The starting design was a 77-residue minibinder that laid two helices against a two-component SAPR family response regulator from Parvularcula.

Target sequence: MTEGQARRVANDLELTGNADTTLRGKRVLVAEDNVILSMHLSMMLEEAGATVMGPYPFVDEALGALAQESPDLAVLDYELATGNSRPIAKRLTDLSVPFAFFTSHDACDLEPWSTDAPVVCKPNTDETLIVTMTGLLGHDA

Starting binder: DEEEEESEDDRERRREMRRFVKRIAKIVKFYLRMKKEAGDDDVDLEEVIENAREAFRSEFGEEGDPAVDDLKDLLKQ

Structure prediction before any mutation:
């Protein structure tokens, strides 16, 4: 490891105090159809140490991915390009994969499918999404 | 008796919005560079800006509406 690489690693560890790495080694499925938001979500999750499955803008792509591999967690918007994310949520439930909805402020009060999944309301202040996802893992730790 | 009502919460929200605008600007610049390097010079900038507008609204509601102007200013650099 070069000195520059060592300093980046140390820098990342110090940034853990402001952003965490509690998702290190976890695979997280992302279902989001806005290309800019999906890149933002992916970067935020990767900064927390996760590997992203997707992002998937279409329901059928997300379901296809779940047929091949099971993630450790998932983050879903309510609406995607070809329909809502309910079929994905049902598949994740059948797979016993914990997930959260990450949705706009206007959708925050909806419970369209009566799931036990937490709903993270935007704006995402104080890294609320990452804290919520970490909490989903901590139930079994 | 009247101090400007500038709570710490209000200052923190403005800082968070500015950080988010800067983050989205970096994402847009990276996306456009990636498309240019792939030889895809026909990228519709108006569509990219609209996706960013939707991201600002999704994150902050109506408070995000002015962020598009800030984004455009950052992209002119």

The binder's first helix, through F20, R23, I24, I27, F30 and Y31, covered a helical face of the target bearing V35, I36, M39, H40, M43 and E47. Its second helix, from N51 to F60, ran past target N34 and L37 to the loop around K122. All structures and binding effects described here came from computation, not experiment. Each round mutated the working design, the best found so far, and was judged against it.

The first round made I24L, where the isoleucine packed against target I36. The prediction was essentially no difference. Leucine only grazed I36, but binder V48 came into contact with it, perhaps compensating. The starting design was retained.

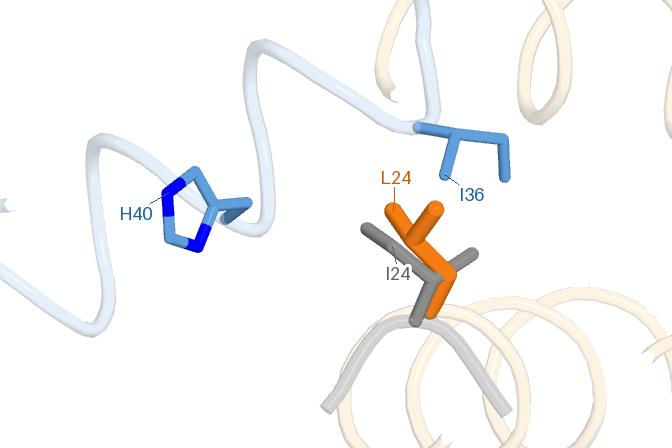
I24L beside target I36 and H40, with the old side chain gray, the new one orange and target residues blue. Here and below, any dashes link polar atoms that lie close in one sampled model; the discussion ignores those that don't recur across predictions.

I27T altered a residue that lay against target I36, M39, H40 and M43. The mutation was predicted to weaken binding. Threonine hydrogen-bonded to H40 but no longer reached I36, and binder R23 lost its own bond to H40. A smaller, polar side chain seemed a poor match for this largely hydrophobic patch.

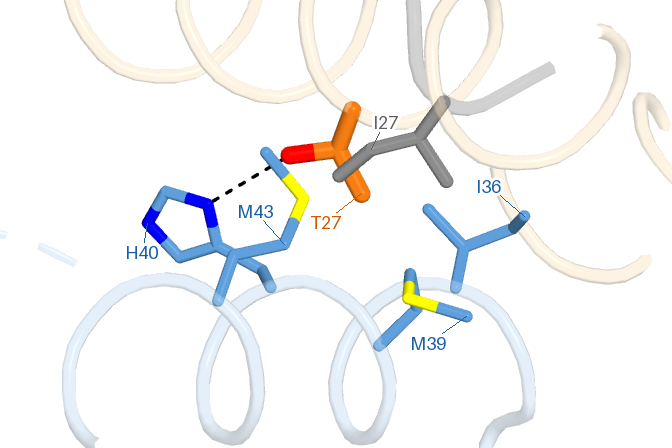
I27T among target I36, M39, H40 and M43.

A52W replaced an alanine that just brushed target I36. Modelled engagement was greatly reduced, and no reliable pose emerged. There were thus no new contacts to interpret, although the indole may simply have been too large for the space.

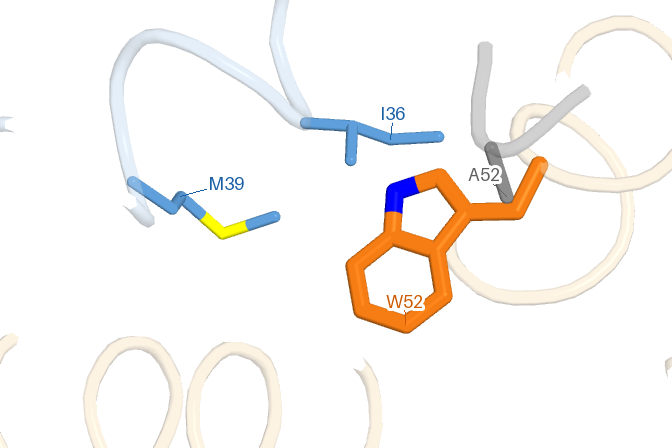
A52W with target I36 and M39.

A55V enlarged a side chain resting on target L37. Its computed effect on binding was neutral. Valine reached I36 as well, but the pose shifted and binder N51 lost hydrogen bonds to target N34 and V35, which may have cancelled the gain. The alanine stayed.

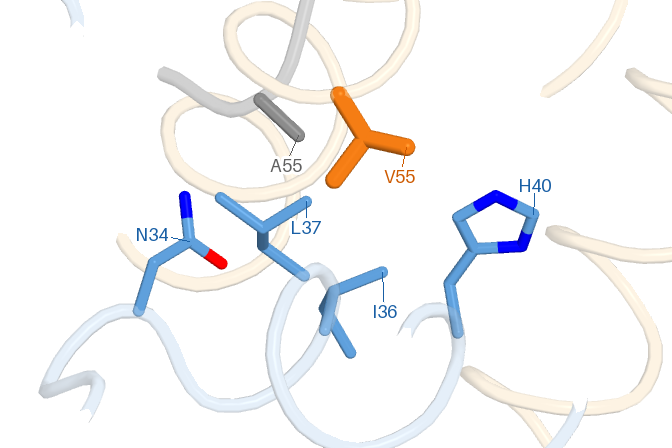
A55V near target N34, I36, L37 and H40.

F20A removed the ring that packed on target H40. Predicted binding got worse. Alanine made no lasting contact, and binder R23 lost both its hydrogen bond to H40 and its salt bridge to target E47, suggesting that the ring helped organize this end of the interface.

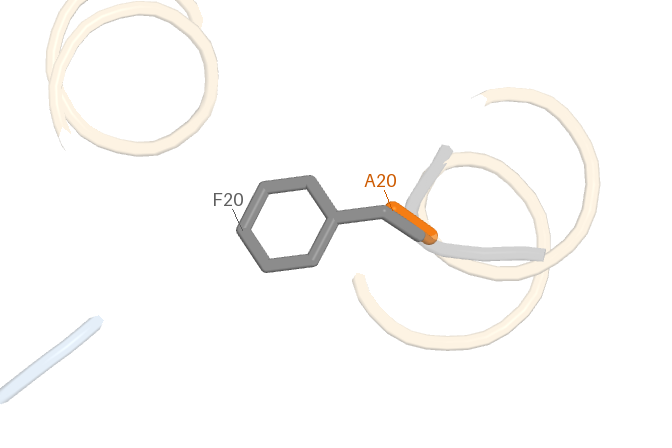
F20A, with the old binder laid onto the new pose and no target residue near enough to draw.

F30M exchanged the phenylalanine lying on target M39. The binder was now expected to bind better, and this variant became the working design. Methionine kept the M39 contact, and its flexibility may have let the helices settle differently. Binder V48 met target I36 and S58 packed on L37 and K122, while E59 gave up contacts with P123 and N124.

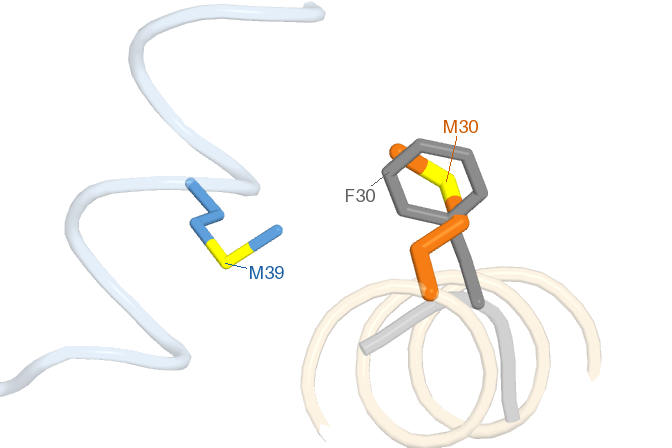
F30M against target M39.

N51L changed an asparagine that packed on target N34 and I36 and hydrogen-bonded to N34 and the V35 backbone. The computed verdict was little change. Leucine kept the packing and backbone bond with N34 but lost the side-chain bonds. The pose shifted, and new hydrogen bonds from binder S58 to target K122 and the H105 backbone possibly made up the loss. The mutation was not adopted.

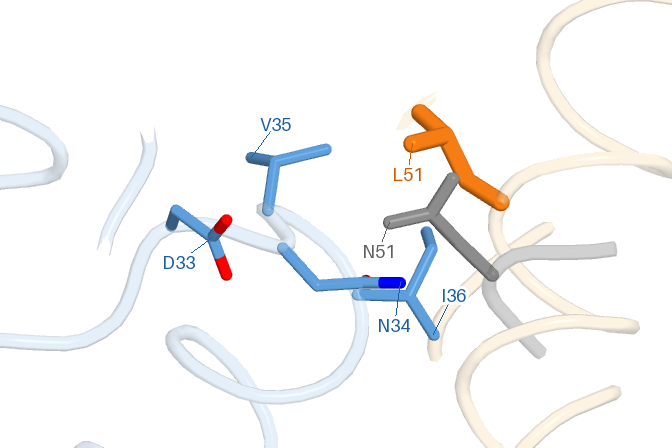
N51L beside target D33, N34, V35 and I36.

F20L put an aliphatic side chain in place of the ring on target H40. It weakened predicted binding severely, leaving no dependable pose. Together with F20A, this suggested that the flat aromatic ring mattered, though the contacts did not explain why leucine fared worse than alanine.

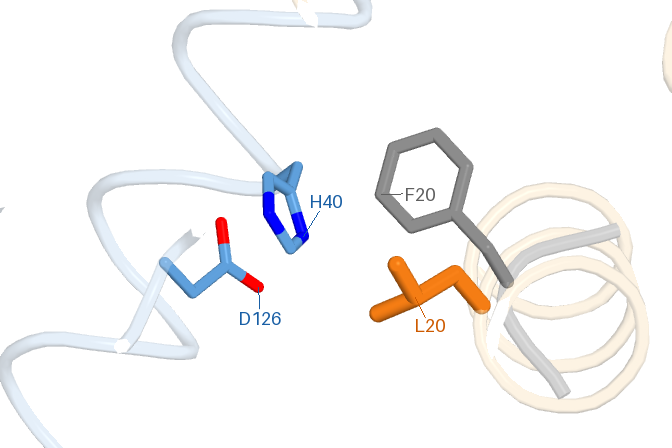
F20L laid onto the earlier design's pose, with target H40 and D126.

I24E introduced a charge where isoleucine met target I36. Modelled engagement fell far below that of the working design. Glutamate hardly touched I36, and binder R23 lost its bonds to target H40 and E47. Since leucine had been tolerated with equally scant contact, the likely problem was a carboxylate in hydrophobic surroundings.

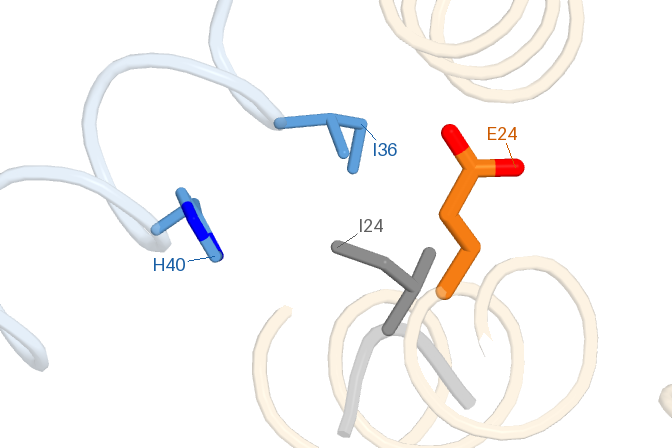
I24E with target I36 and H40.

V48Y enlarged another residue packed on target I36. The predicted effect was a reduction in binding. Tyrosine made only glancing contact, and although binder Y31 gained contacts with target V35 and I36, S58 lost its packing on L37 and K122 and its backbone bond to N124. The bulky ring probably disturbed the seating of the second helix.

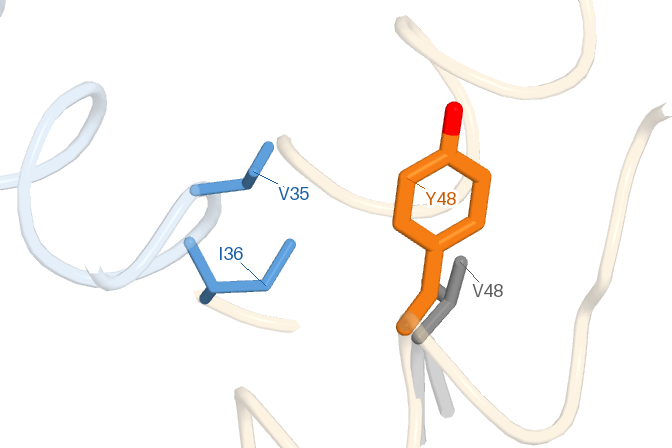
V48Y near target V35 and I36.

R23Q replaced the arginine that packed on target H40 and M43, hydrogen-bonded to H40 and formed a salt bridge with E47. Here, computed binding declined. Glutamine, shorter and uncharged, barely reached H40 and preserved none of the other interactions.

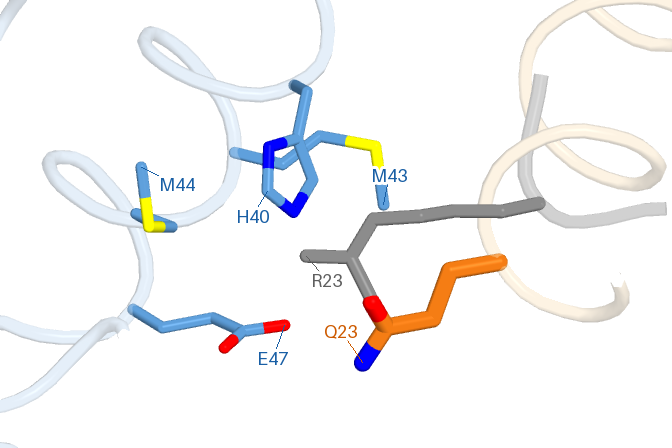
R23Q facing target H40, M43, M44 and E47.

R23K exchanged the same arginine while keeping its positive charge. This too was predicted to make the binder bind less well. Lysine packed on target H40 but formed neither the hydrogen bond nor the salt bridge. Charge alone was apparently insufficient without the reach and hydrogen-bonding geometry of the guanidinium group.

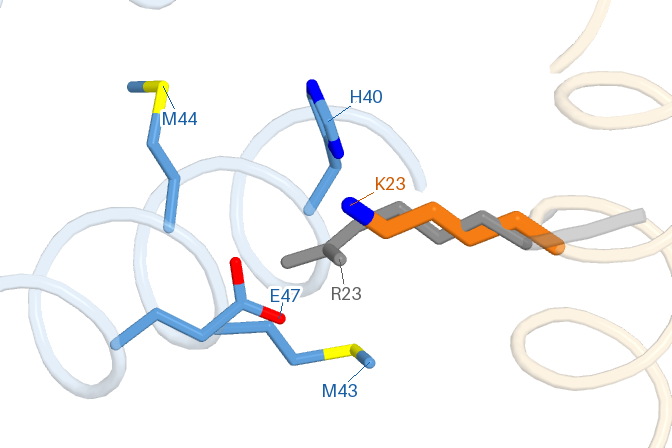
R23K facing target H40, M43, M44 and E47.

G61A added a methyl group to a loop glycine that skimmed target P123. The prediction was much worse. Alanine held no stable contact, and hydrogen bonds from binder N51 and S58 to the target backbone at V35 and N124 disappeared. The turn after the second helix may have required a conformation that only glycine adopts easily.

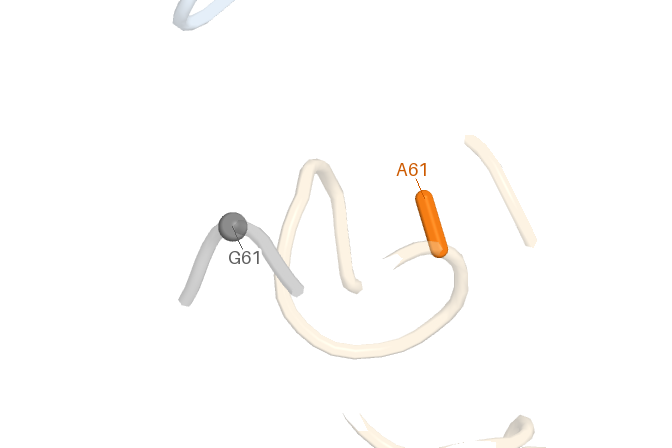
G61A, with the old binder laid onto the new pose and no target residue near enough to draw.

E59Q neutralized a glutamate that, in the working design, hydrogen-bonded to the backbone of target D126 while lying near its negative charge. The mutation strengthened predicted binding and was carried forward alongside F30M. Glutamine still hydrogen-bonded to D126, so the gain most likely came from relieving the repulsion.

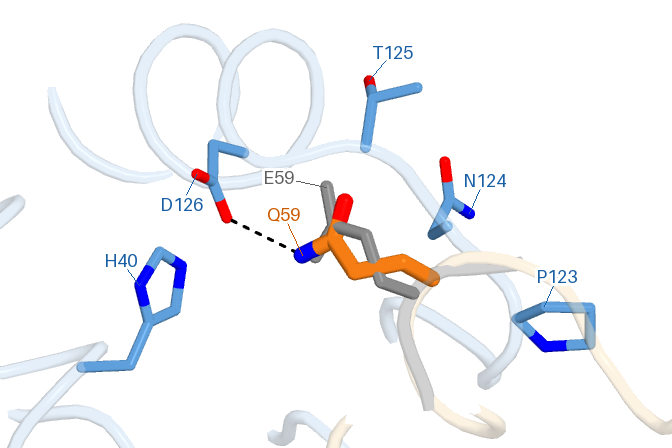
E59Q near target H40, P123, N124, T125 and D126.

Q59F replaced that glutamine, the partner of target D126, with an aromatic residue. Modelled engagement was comparable, and glutamine was kept. Phenylalanine traded the hydrogen bond for packing on target L37, H40, F102, T125 and D126. That such different side chains performed alike supported the idea that losing the negative charge was what counted.

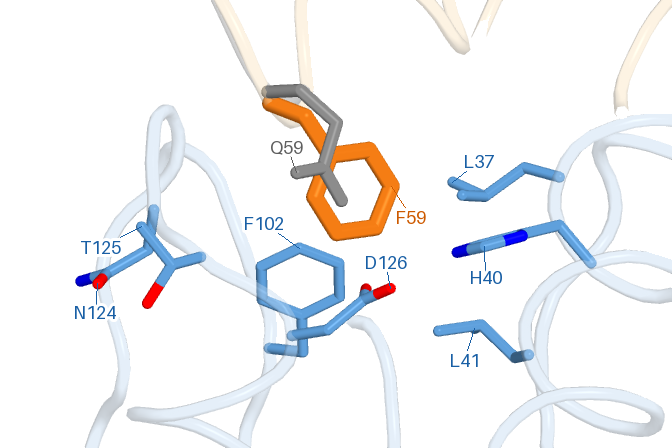
Q59F among target L37, H40, L41, F102, N124, T125 and D126.

N51L was then repeated with Q59 present, again replacing the asparagine that contacted target N34, V35 and I36. This time the computed effect was a large reduction. Leucine lost the same side-chain bonds, and binder E54 again let go of N34. Binder S58 regained its bond to target K122, but the earlier shift and H105 bond did not recur. Tolerance of leucine may therefore have depended on a compensating pose.

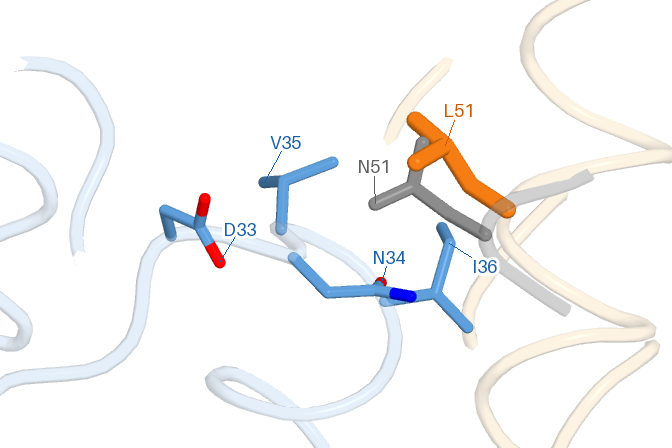
N51L in the Q59 background, beside target D33, N34, V35 and I36.

F60I changed a phenylalanine that by now only lightly touched target P123. Predicted binding became far worse. Isoleucine touched P123 just as lightly, so the contacts offered no explanation. The ring may have supported the binder's own fold, or the β-branched replacement may have strained the helix end.

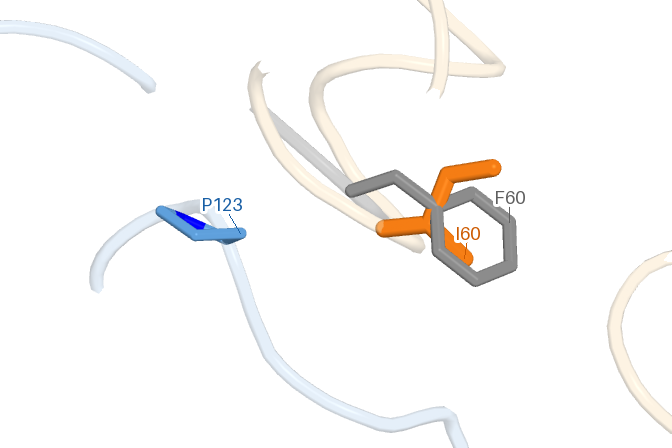
F60I beside target P123.

The best design overall was F30M+E59Q, which had a confidently modelled interface and was predicted to bind far better than the start.

Final binder: DEEEEESEDDRERRREMRRFVKRIAKIVKMYLRMKKEAGDDDVDLEEVIENAREAFRSQFGEEGDPAVDDLKDLLKQ

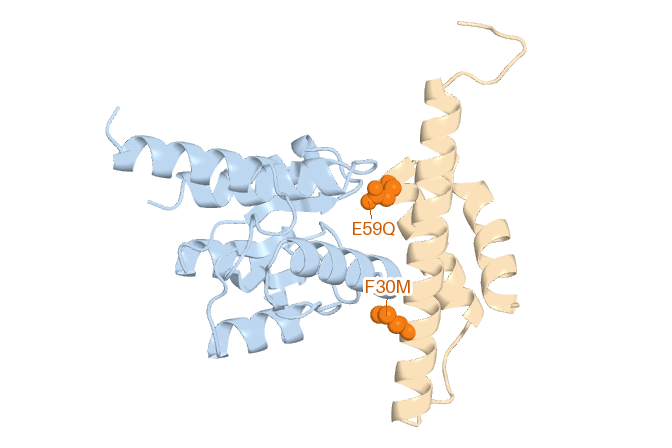
The final complex, with the target pale blue, the binder pale orange and the side chains that differ from the start as orange spheres.

The predictions favored a hydrophobic center over target I36, M39 and M43, supplied by isoleucine at binder position 27, isoleucine or leucine at 24, methionine at 30 and a compact valine at 48. Around target H40 and E47, they favored phenylalanine at binder position 20 and arginine at 23, where even conservative substitutes fell short. On the binder's second helix, asparagine was the safer choice at 51 for hydrogen bonding to target N34 and V35, position 55 accepted alanine or valine, and position 59 did best uncharged beside target D126.

The changes to avoid, by the same predictions, were polar or charged side chains in the hydrophobic center, large aromatics at binder positions 48 and 52, and an acid facing target D126. Binder F60 and G61 were also best left alone, despite how little they touched the target.